Side-chain swaps in a nanobody designed against a bacterial YbjN domain-containing protein

The target, a bacterial YbjN domain-containing protein or one domain of it: MMMNFLEFVSQKAQACGWSISEVVSESMVSLNFSVEGRAEKVYVRPCGKTADDNTVIEFKSSGLVVPDDETLAHDLGFALLRRNGDMLMGHWGIEEVGGAQYFTIFVTQIANTMDMDEFKGAVNAILGERSRFNKVLQSATIGF

The starting nanobody (VHH): EVQLVESGGGLVQAGGSLRLSCVASGITVETAILAWYRQPPGNERDWVATINKDKIYYADSVKGRFTVSRDNAKNTLYLQMNSLEPEDTATYYCWDLNKVIWGQGTLVTVSS

The site spans a target helix bearing Leu6, Glu7, Ser10 and Gln14, and a strand from Ser21 to Ser25, flanked by the loop residues Ser19, Ile20 and Glu26. The nanobody's CDR2 loop meets the strand, while CDR3 and nearby framework residues cover the helix. Numbering is sequential along each chain and follows no antibody scheme. Every residue named up to position 26 is the target's, and every one from 33 onward is the binder's. All structures and binding effects are computed, and none of these nanobodies has been made or assayed.

The first round introduces p.Tyr57Ile. This CDR2 tyrosine lies along the target from Val23 to Glu26 and hydrogen-bonds to the backbone of Val23 and Val24. Predicted affinity is essentially unchanged, and the starting design stays. Isoleucine only grazes the strand, and binder Asn52 loses its bond to Val23, so the contacts do not explain the tolerance.

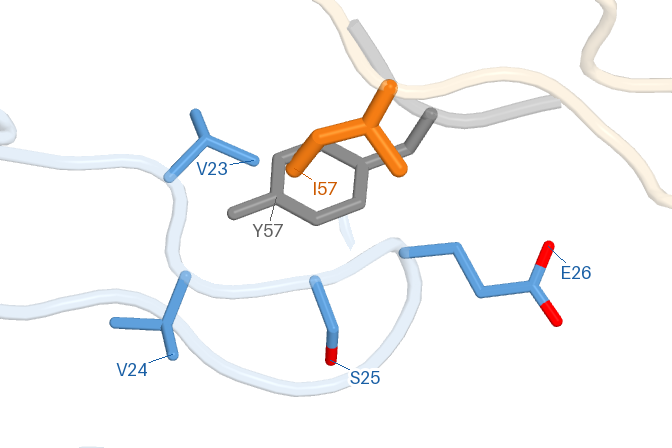
The p.Tyr57Ile swap, with the old side chain gray, the new one orange and target Val23 to Glu26 blue. Each close-up shows one of several predicted models, with close polar atoms joined by dashes; the text counts only contacts that most of the models share.

Round two, p.Lys55Arg/p.Asn98Tyr, alters a CDR2 lysine salt-bridged to target Glu22 and a CDR3 asparagine that touches Ser19 and Ile20 and bonds to the Ile20 backbone. Predicted affinity decreases sharply. No reliable bound arrangement emerges. Since arginine keeps the charge, the bulky tyrosine is the likelier cause, though the pair does not separate them.

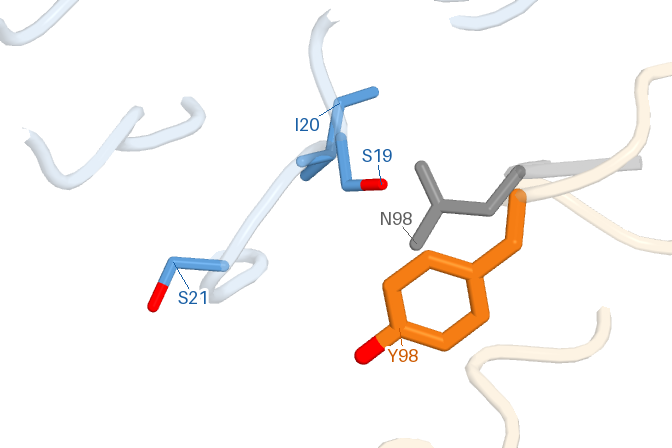
The p.Asn98Tyr swap, overlaid on the earlier design's pose, beside target Ser19, Ile20 and Ser21.

Next comes p.Thr50Arg/p.Tyr58Phe in CDR2, where Thr50 rests against target Leu6 and Val23, and Tyr58 just brushes Glu26. A large decrease in predicted affinity follows. The complex cannot be placed with confidence, perhaps because a long, charged arginine suits that hydrophobic patch poorly.

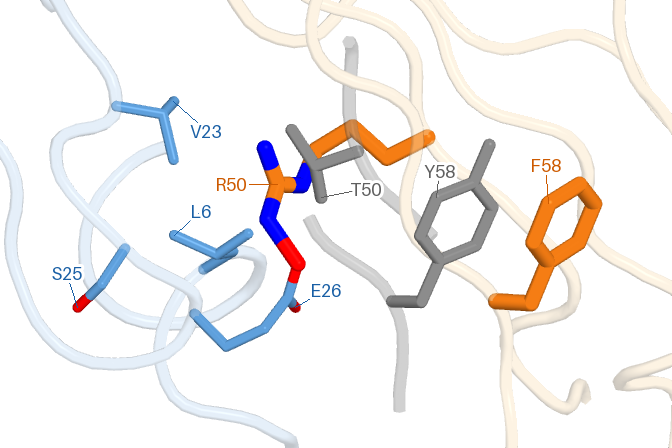
The p.Thr50Arg/p.Tyr58Phe swaps with target Leu6, Val23, Ser25 and Glu26.

In round four, p.Leu97Pro replaces a CDR3 leucine that touches target Leu6 and hydrogen-bonds through its backbone to Ser10. Predicted affinity increases, making this the best design so far. Proline keeps both interactions, and its ring may hold the loop in its binding shape. Elsewhere, binder Ile33 reaches Glu22 and Tyr37 bonds to the Met3 backbone, while Trp47 leaves Glu26 and Lys99 releases Gln14.

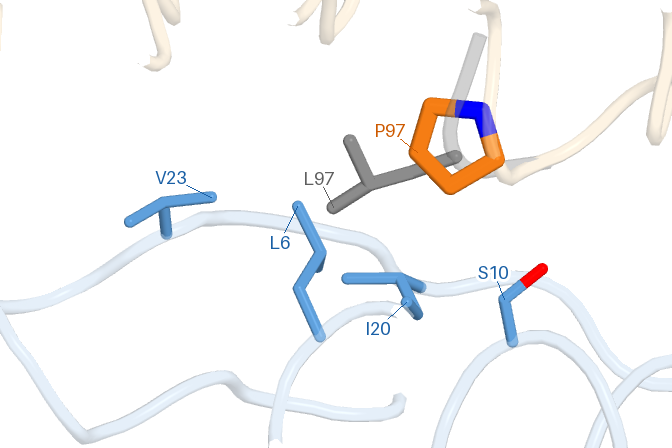
The p.Leu97Pro swap with target Leu6, Ser10, Ile20 and Val23.

Round five applies p.Tyr57Leu to the tyrosine, which now leans on target Val23, Ser25 and Glu26. Predicted affinity decreases. Leucine retains Val23 and Ser25 but misses Glu26, and several neighbouring contacts rearrange. In this background, a branched side chain may cover the strand less well than a flat ring.

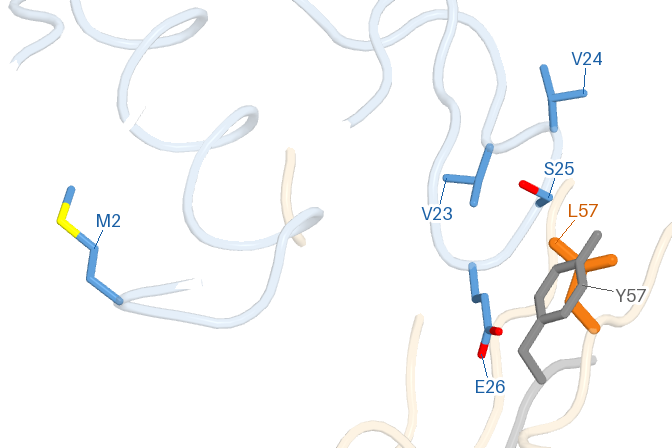
The p.Tyr57Leu swap with target Met2 and Val23 to Glu26.

Round six combines p.Asn52Gln/p.Lys55Arg in CDR2. Asn52 touches target Val23 and bonds to its backbone, while Lys55 pairs with Glu22 and bonds to the Val24 backbone. Together the swaps increase predicted affinity, and both are carried forward with Pro97. Gln52 bonds to the backbone at Ser21 as well as Val23 and lies against Glu22. Arg55 keeps the salt bridge, also lies against Glu22, and bonds to the Val23 backbone. The longer side chains plausibly engage more of the strand.

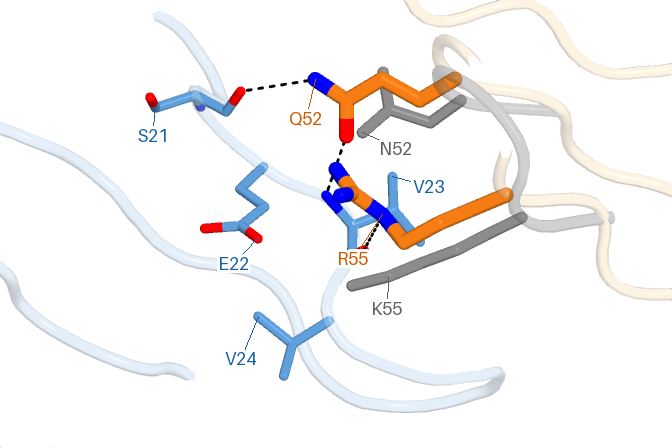
The p.Asn52Gln/p.Lys55Arg swaps along target Ser21 to Val24.

In CDR1, p.Ile33Tyr exchanges an isoleucine nestled against target Ile20 and Val23. Predicted affinity decreases steeply. The variant has no dependable docked position, and the ring is probably too large for the space.

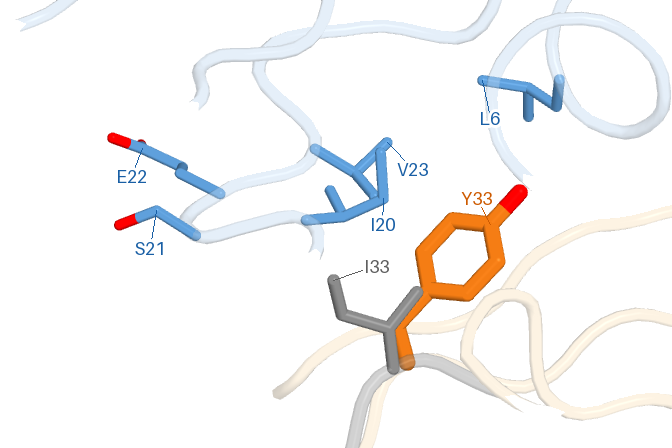
The p.Ile33Tyr swap with target Leu6 and Ile20 to Val23.

Round eight is p.Ala35Pro/p.Ala59Pro. Ala35 in CDR1 scarcely reaches target Leu6, and Ala59 in CDR2 has no consistent partner on the target. The result is a large decrease in predicted affinity. Pro35 does settle against Leu6, while Pro59 stays clear and binder Asn98 loses a backbone bond to Gln14. These modest shifts explain little; either proline may instead disturb the nanobody's own strands by removing a backbone hydrogen-bond donor.

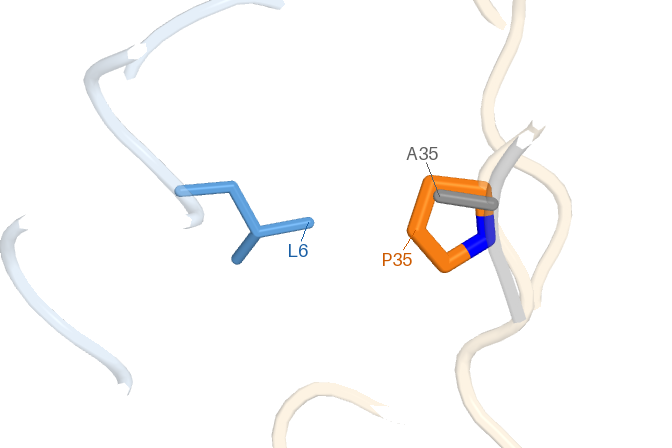
The p.Ala35Pro swap beside target Leu6.

The ninth round makes p.Arg55Lys/p.Tyr57Lys. Arg55 holds target Glu22 and the Val23 backbone, while Tyr57 covers Val23, Ser25 and Glu26 and bonds to the Val24 backbone. Predicted affinity decreases greatly. Lys55 keeps only the salt bridge, Lys57 engages only Val24, and binder Lys63 loses its salt bridge to Glu26. Added positive charge apparently cannot replace the lost surface contact, even near acidic residues.

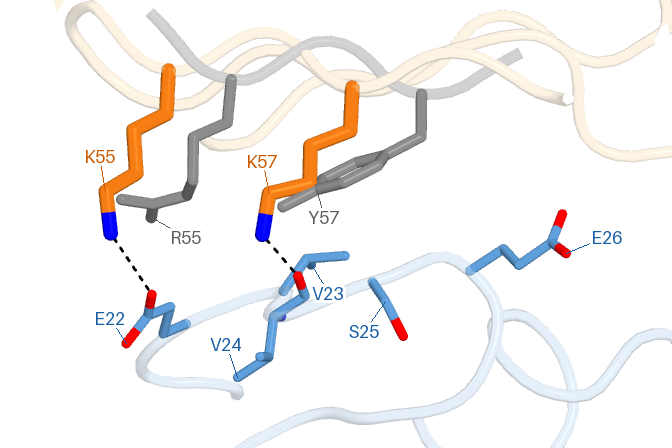
The p.Arg55Lys/p.Tyr57Lys swaps along target Glu22 to Glu26.

Round ten repeats p.Tyr57Ile on the best design so far, where the tyrosine still spans target Val23 to Glu26. Here predicted affinity decreases. Isoleucine touches only Ser25, binder Arg55 no longer lies against Glu22, and the Lys63 salt bridge disappears. The contrast with round one suggests that the ring's value depends on its surroundings.

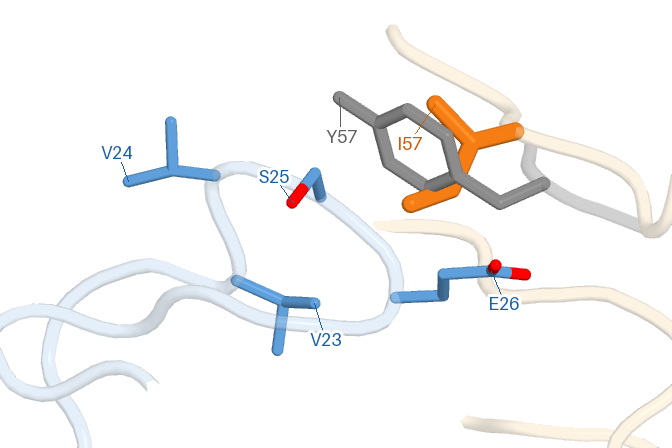
The p.Tyr57Ile swap beside target Val23 to Glu26.

With p.Asn98Ser, round eleven shortens the residue that touches target Ser19 and Ile20, bonds to the Ile20 backbone and reaches Gln14 through its own backbone. Predicted affinity decreases severely, and the bound geometry becomes uncertain. Serine may be too short to bond to Ile20, much as tyrosine may have been too large for this spot.

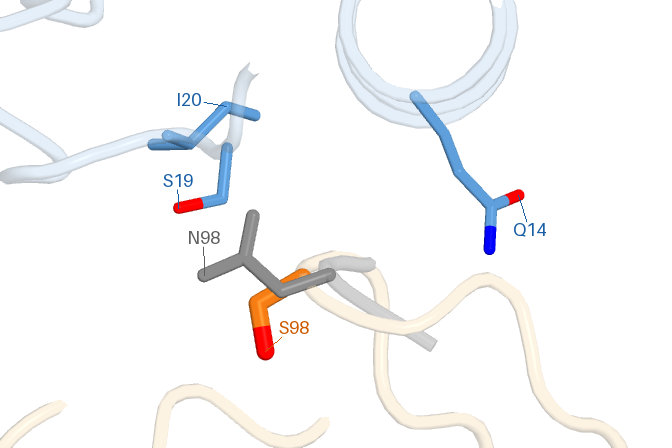
The p.Asn98Ser swap with target Gln14, Ser19 and Ile20.

Round twelve, p.Thr50Lys, changes only the threonine set against target Leu6 and Val23. There is a steep decrease in predicted affinity, with no trustworthy model of the complex. As with arginine in round three, a long cation seems hard to accommodate against these nonpolar residues.

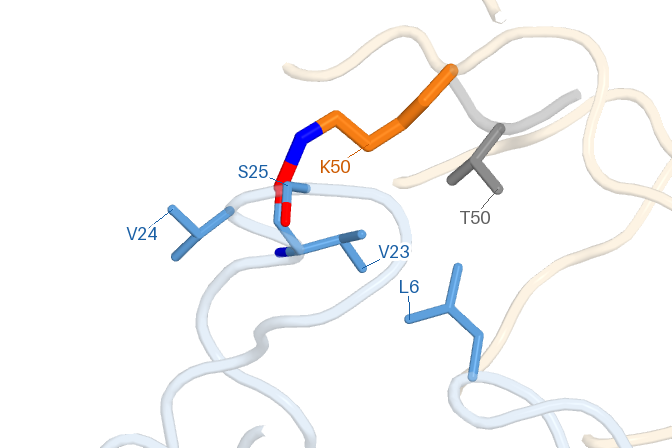
The p.Thr50Lys swap with target Leu6 and Val23 to Ser25.

In round thirteen, p.Trp95Phe replaces a CDR3 tryptophan lying on target Leu6, Glu7 and Ser10. Predicted affinity increases, and Phe95 joins the best design so far. It keeps Glu7 and Ser10 but gives up Leu6. Binder Tyr57 adds contact with Val24, and the backbone bond to Gln14 passes from Asn98 to Lys99. The smaller ring may let the wider interface seat more comfortably.

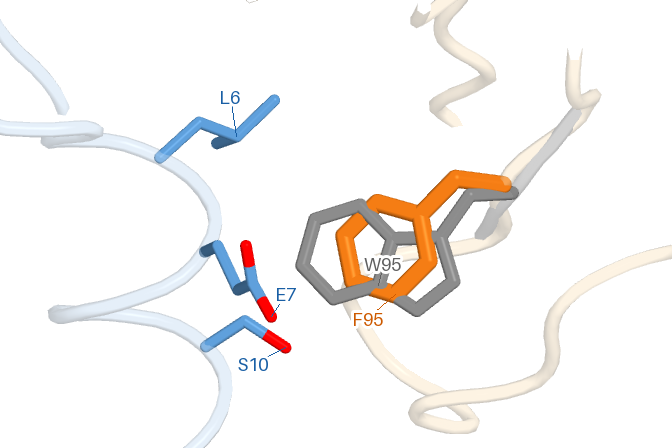
The p.Trp95Phe swap against target Leu6, Glu7 and Ser10.

Round fourteen, p.Ile33Val, trims one carbon from the residue touching target Ile20 and Val23. This decreases predicted affinity. Valine reaches Val23 alone, and binder Arg55 and Lys99 each lose some contact with the target. Isoleucine appears long enough to bridge the hydrophobic pair without tyrosine's bulk.

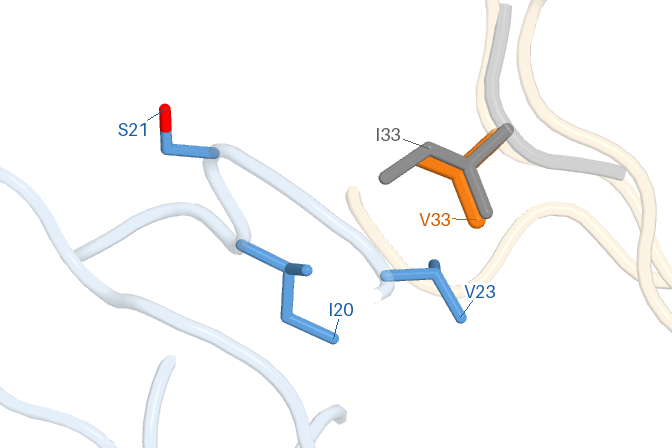
The p.Ile33Val swap with target Ile20, Ser21 and Val23.

The pair p.Tyr57Trp/p.Asn98His follows. Tyr57 covers target Val23 to Glu26 and bonds to the strand's backbone, while Asn98 holds Ser19 and Ile20. Predicted affinity decreases by a wide margin. Trp57 loses Val24 and the backbone bonds; His98 bonds to Ser19 and Ile20 but no longer rests against Ile20. Binder Ile33 also leaves Ile20, and Gln52 releases Ser21. Either larger ring could be displacing the binder.

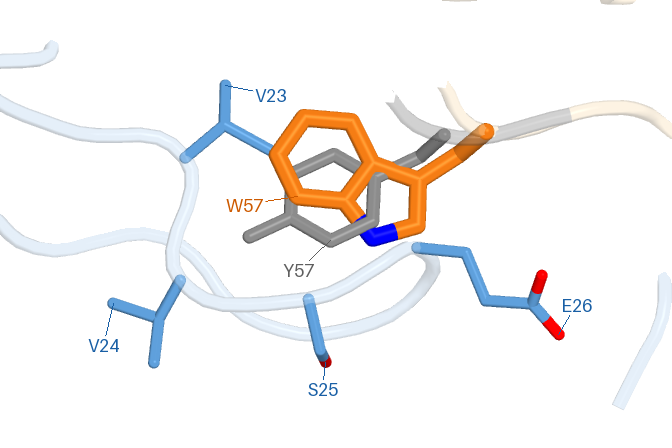
The p.Tyr57Trp swap beside target Val23 to Glu26.

Round sixteen makes p.Arg55Lys alone, where arginine lies against target Glu22, forms a salt bridge with it and bonds to the Val23 backbone. Predicted affinity holds about level, and Arg55 is retained. Lysine preserves both polar interactions, which seem to be what matters. This points to Gln52 as the likelier source of the gain in round six.

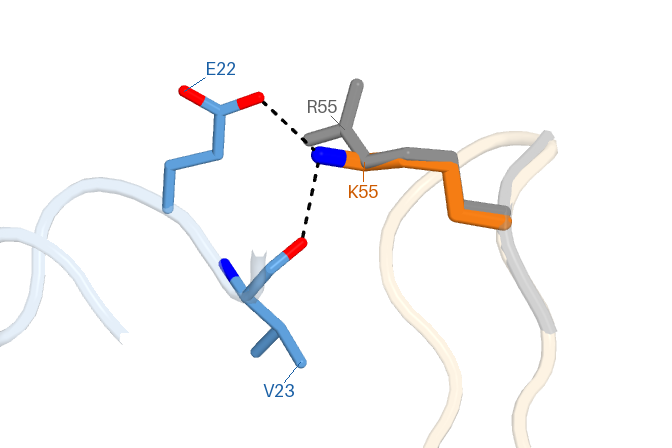
The p.Arg55Lys swap with target Glu22 and Val23.

In round seventeen, p.Ile33Ser/p.Tyr57Leu alters the isoleucine on target Ile20 and Val23 and the tyrosine along Val23 to Glu26. Predicted affinity decreases sharply, and no convincing binding mode is found. The swaps probably strip hydrophobic cover from around Val23, though their shares cannot be separated.

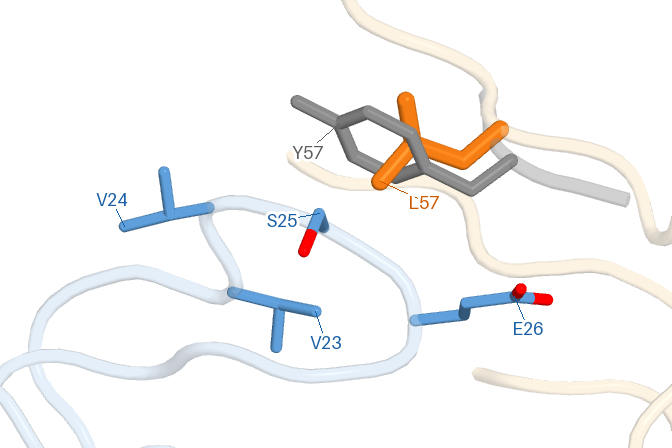
The p.Tyr57Leu swap beside target Val23 to Glu26.

The best design overall carries p.Asn52Gln/p.Lys55Arg/p.Trp95Phe/p.Leu97Pro. Its predicted affinity is far above that of the start, and its interface is modelled with confidence. Its sequence is: EVQLVESGGGLVQAGGSLRLSCVASGITVETAILAWYRQPPGNERDWVATIQKDRIYYADSVKGRFTVSRDNAKNTLYLQMNSLEPEDTATYYCFDPNKVIWGQGTLVTVSS

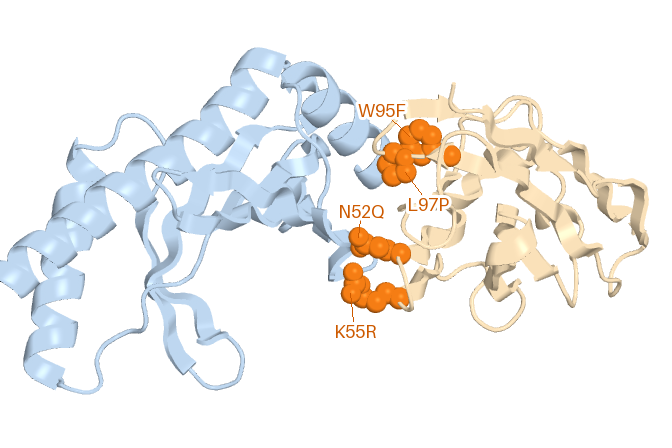
The whole final complex, with the target pale blue, the binder pale orange and the side chains that differ from the start as orange spheres.

Along the target strand, the predictions favor a binder that combines backbone hydrogen bonds with closely fitted packing. Glutamine at binder position 52 reaches the backbone of Ser21 and Val23, arginine or lysine at 55 pairs with Glu22, and tyrosine at 57 covers Val23 to Glu26. Size appears especially important around target Ile20 and Val23, where the preferred partners are isoleucine at 33, a compact, uncharged threonine at 50 and asparagine at 98.

On the target helix, the predictions favor phenylalanine over tryptophan at 95 and proline over leucine at 97. Binder Tyr37, Arg45, Lys99, Val100 and Trp102 complete that side, including a salt bridge from Arg45 to Glu7, but are never varied. The predictions argue against long cations at 50, larger or smaller residues at 33 and serine at 98. Evidence from paired swaps also cautions against rings at 98 and prolines at 35 and 59. No replacement tried for Tyr57 increases predicted affinity, and only the starting design tolerates one.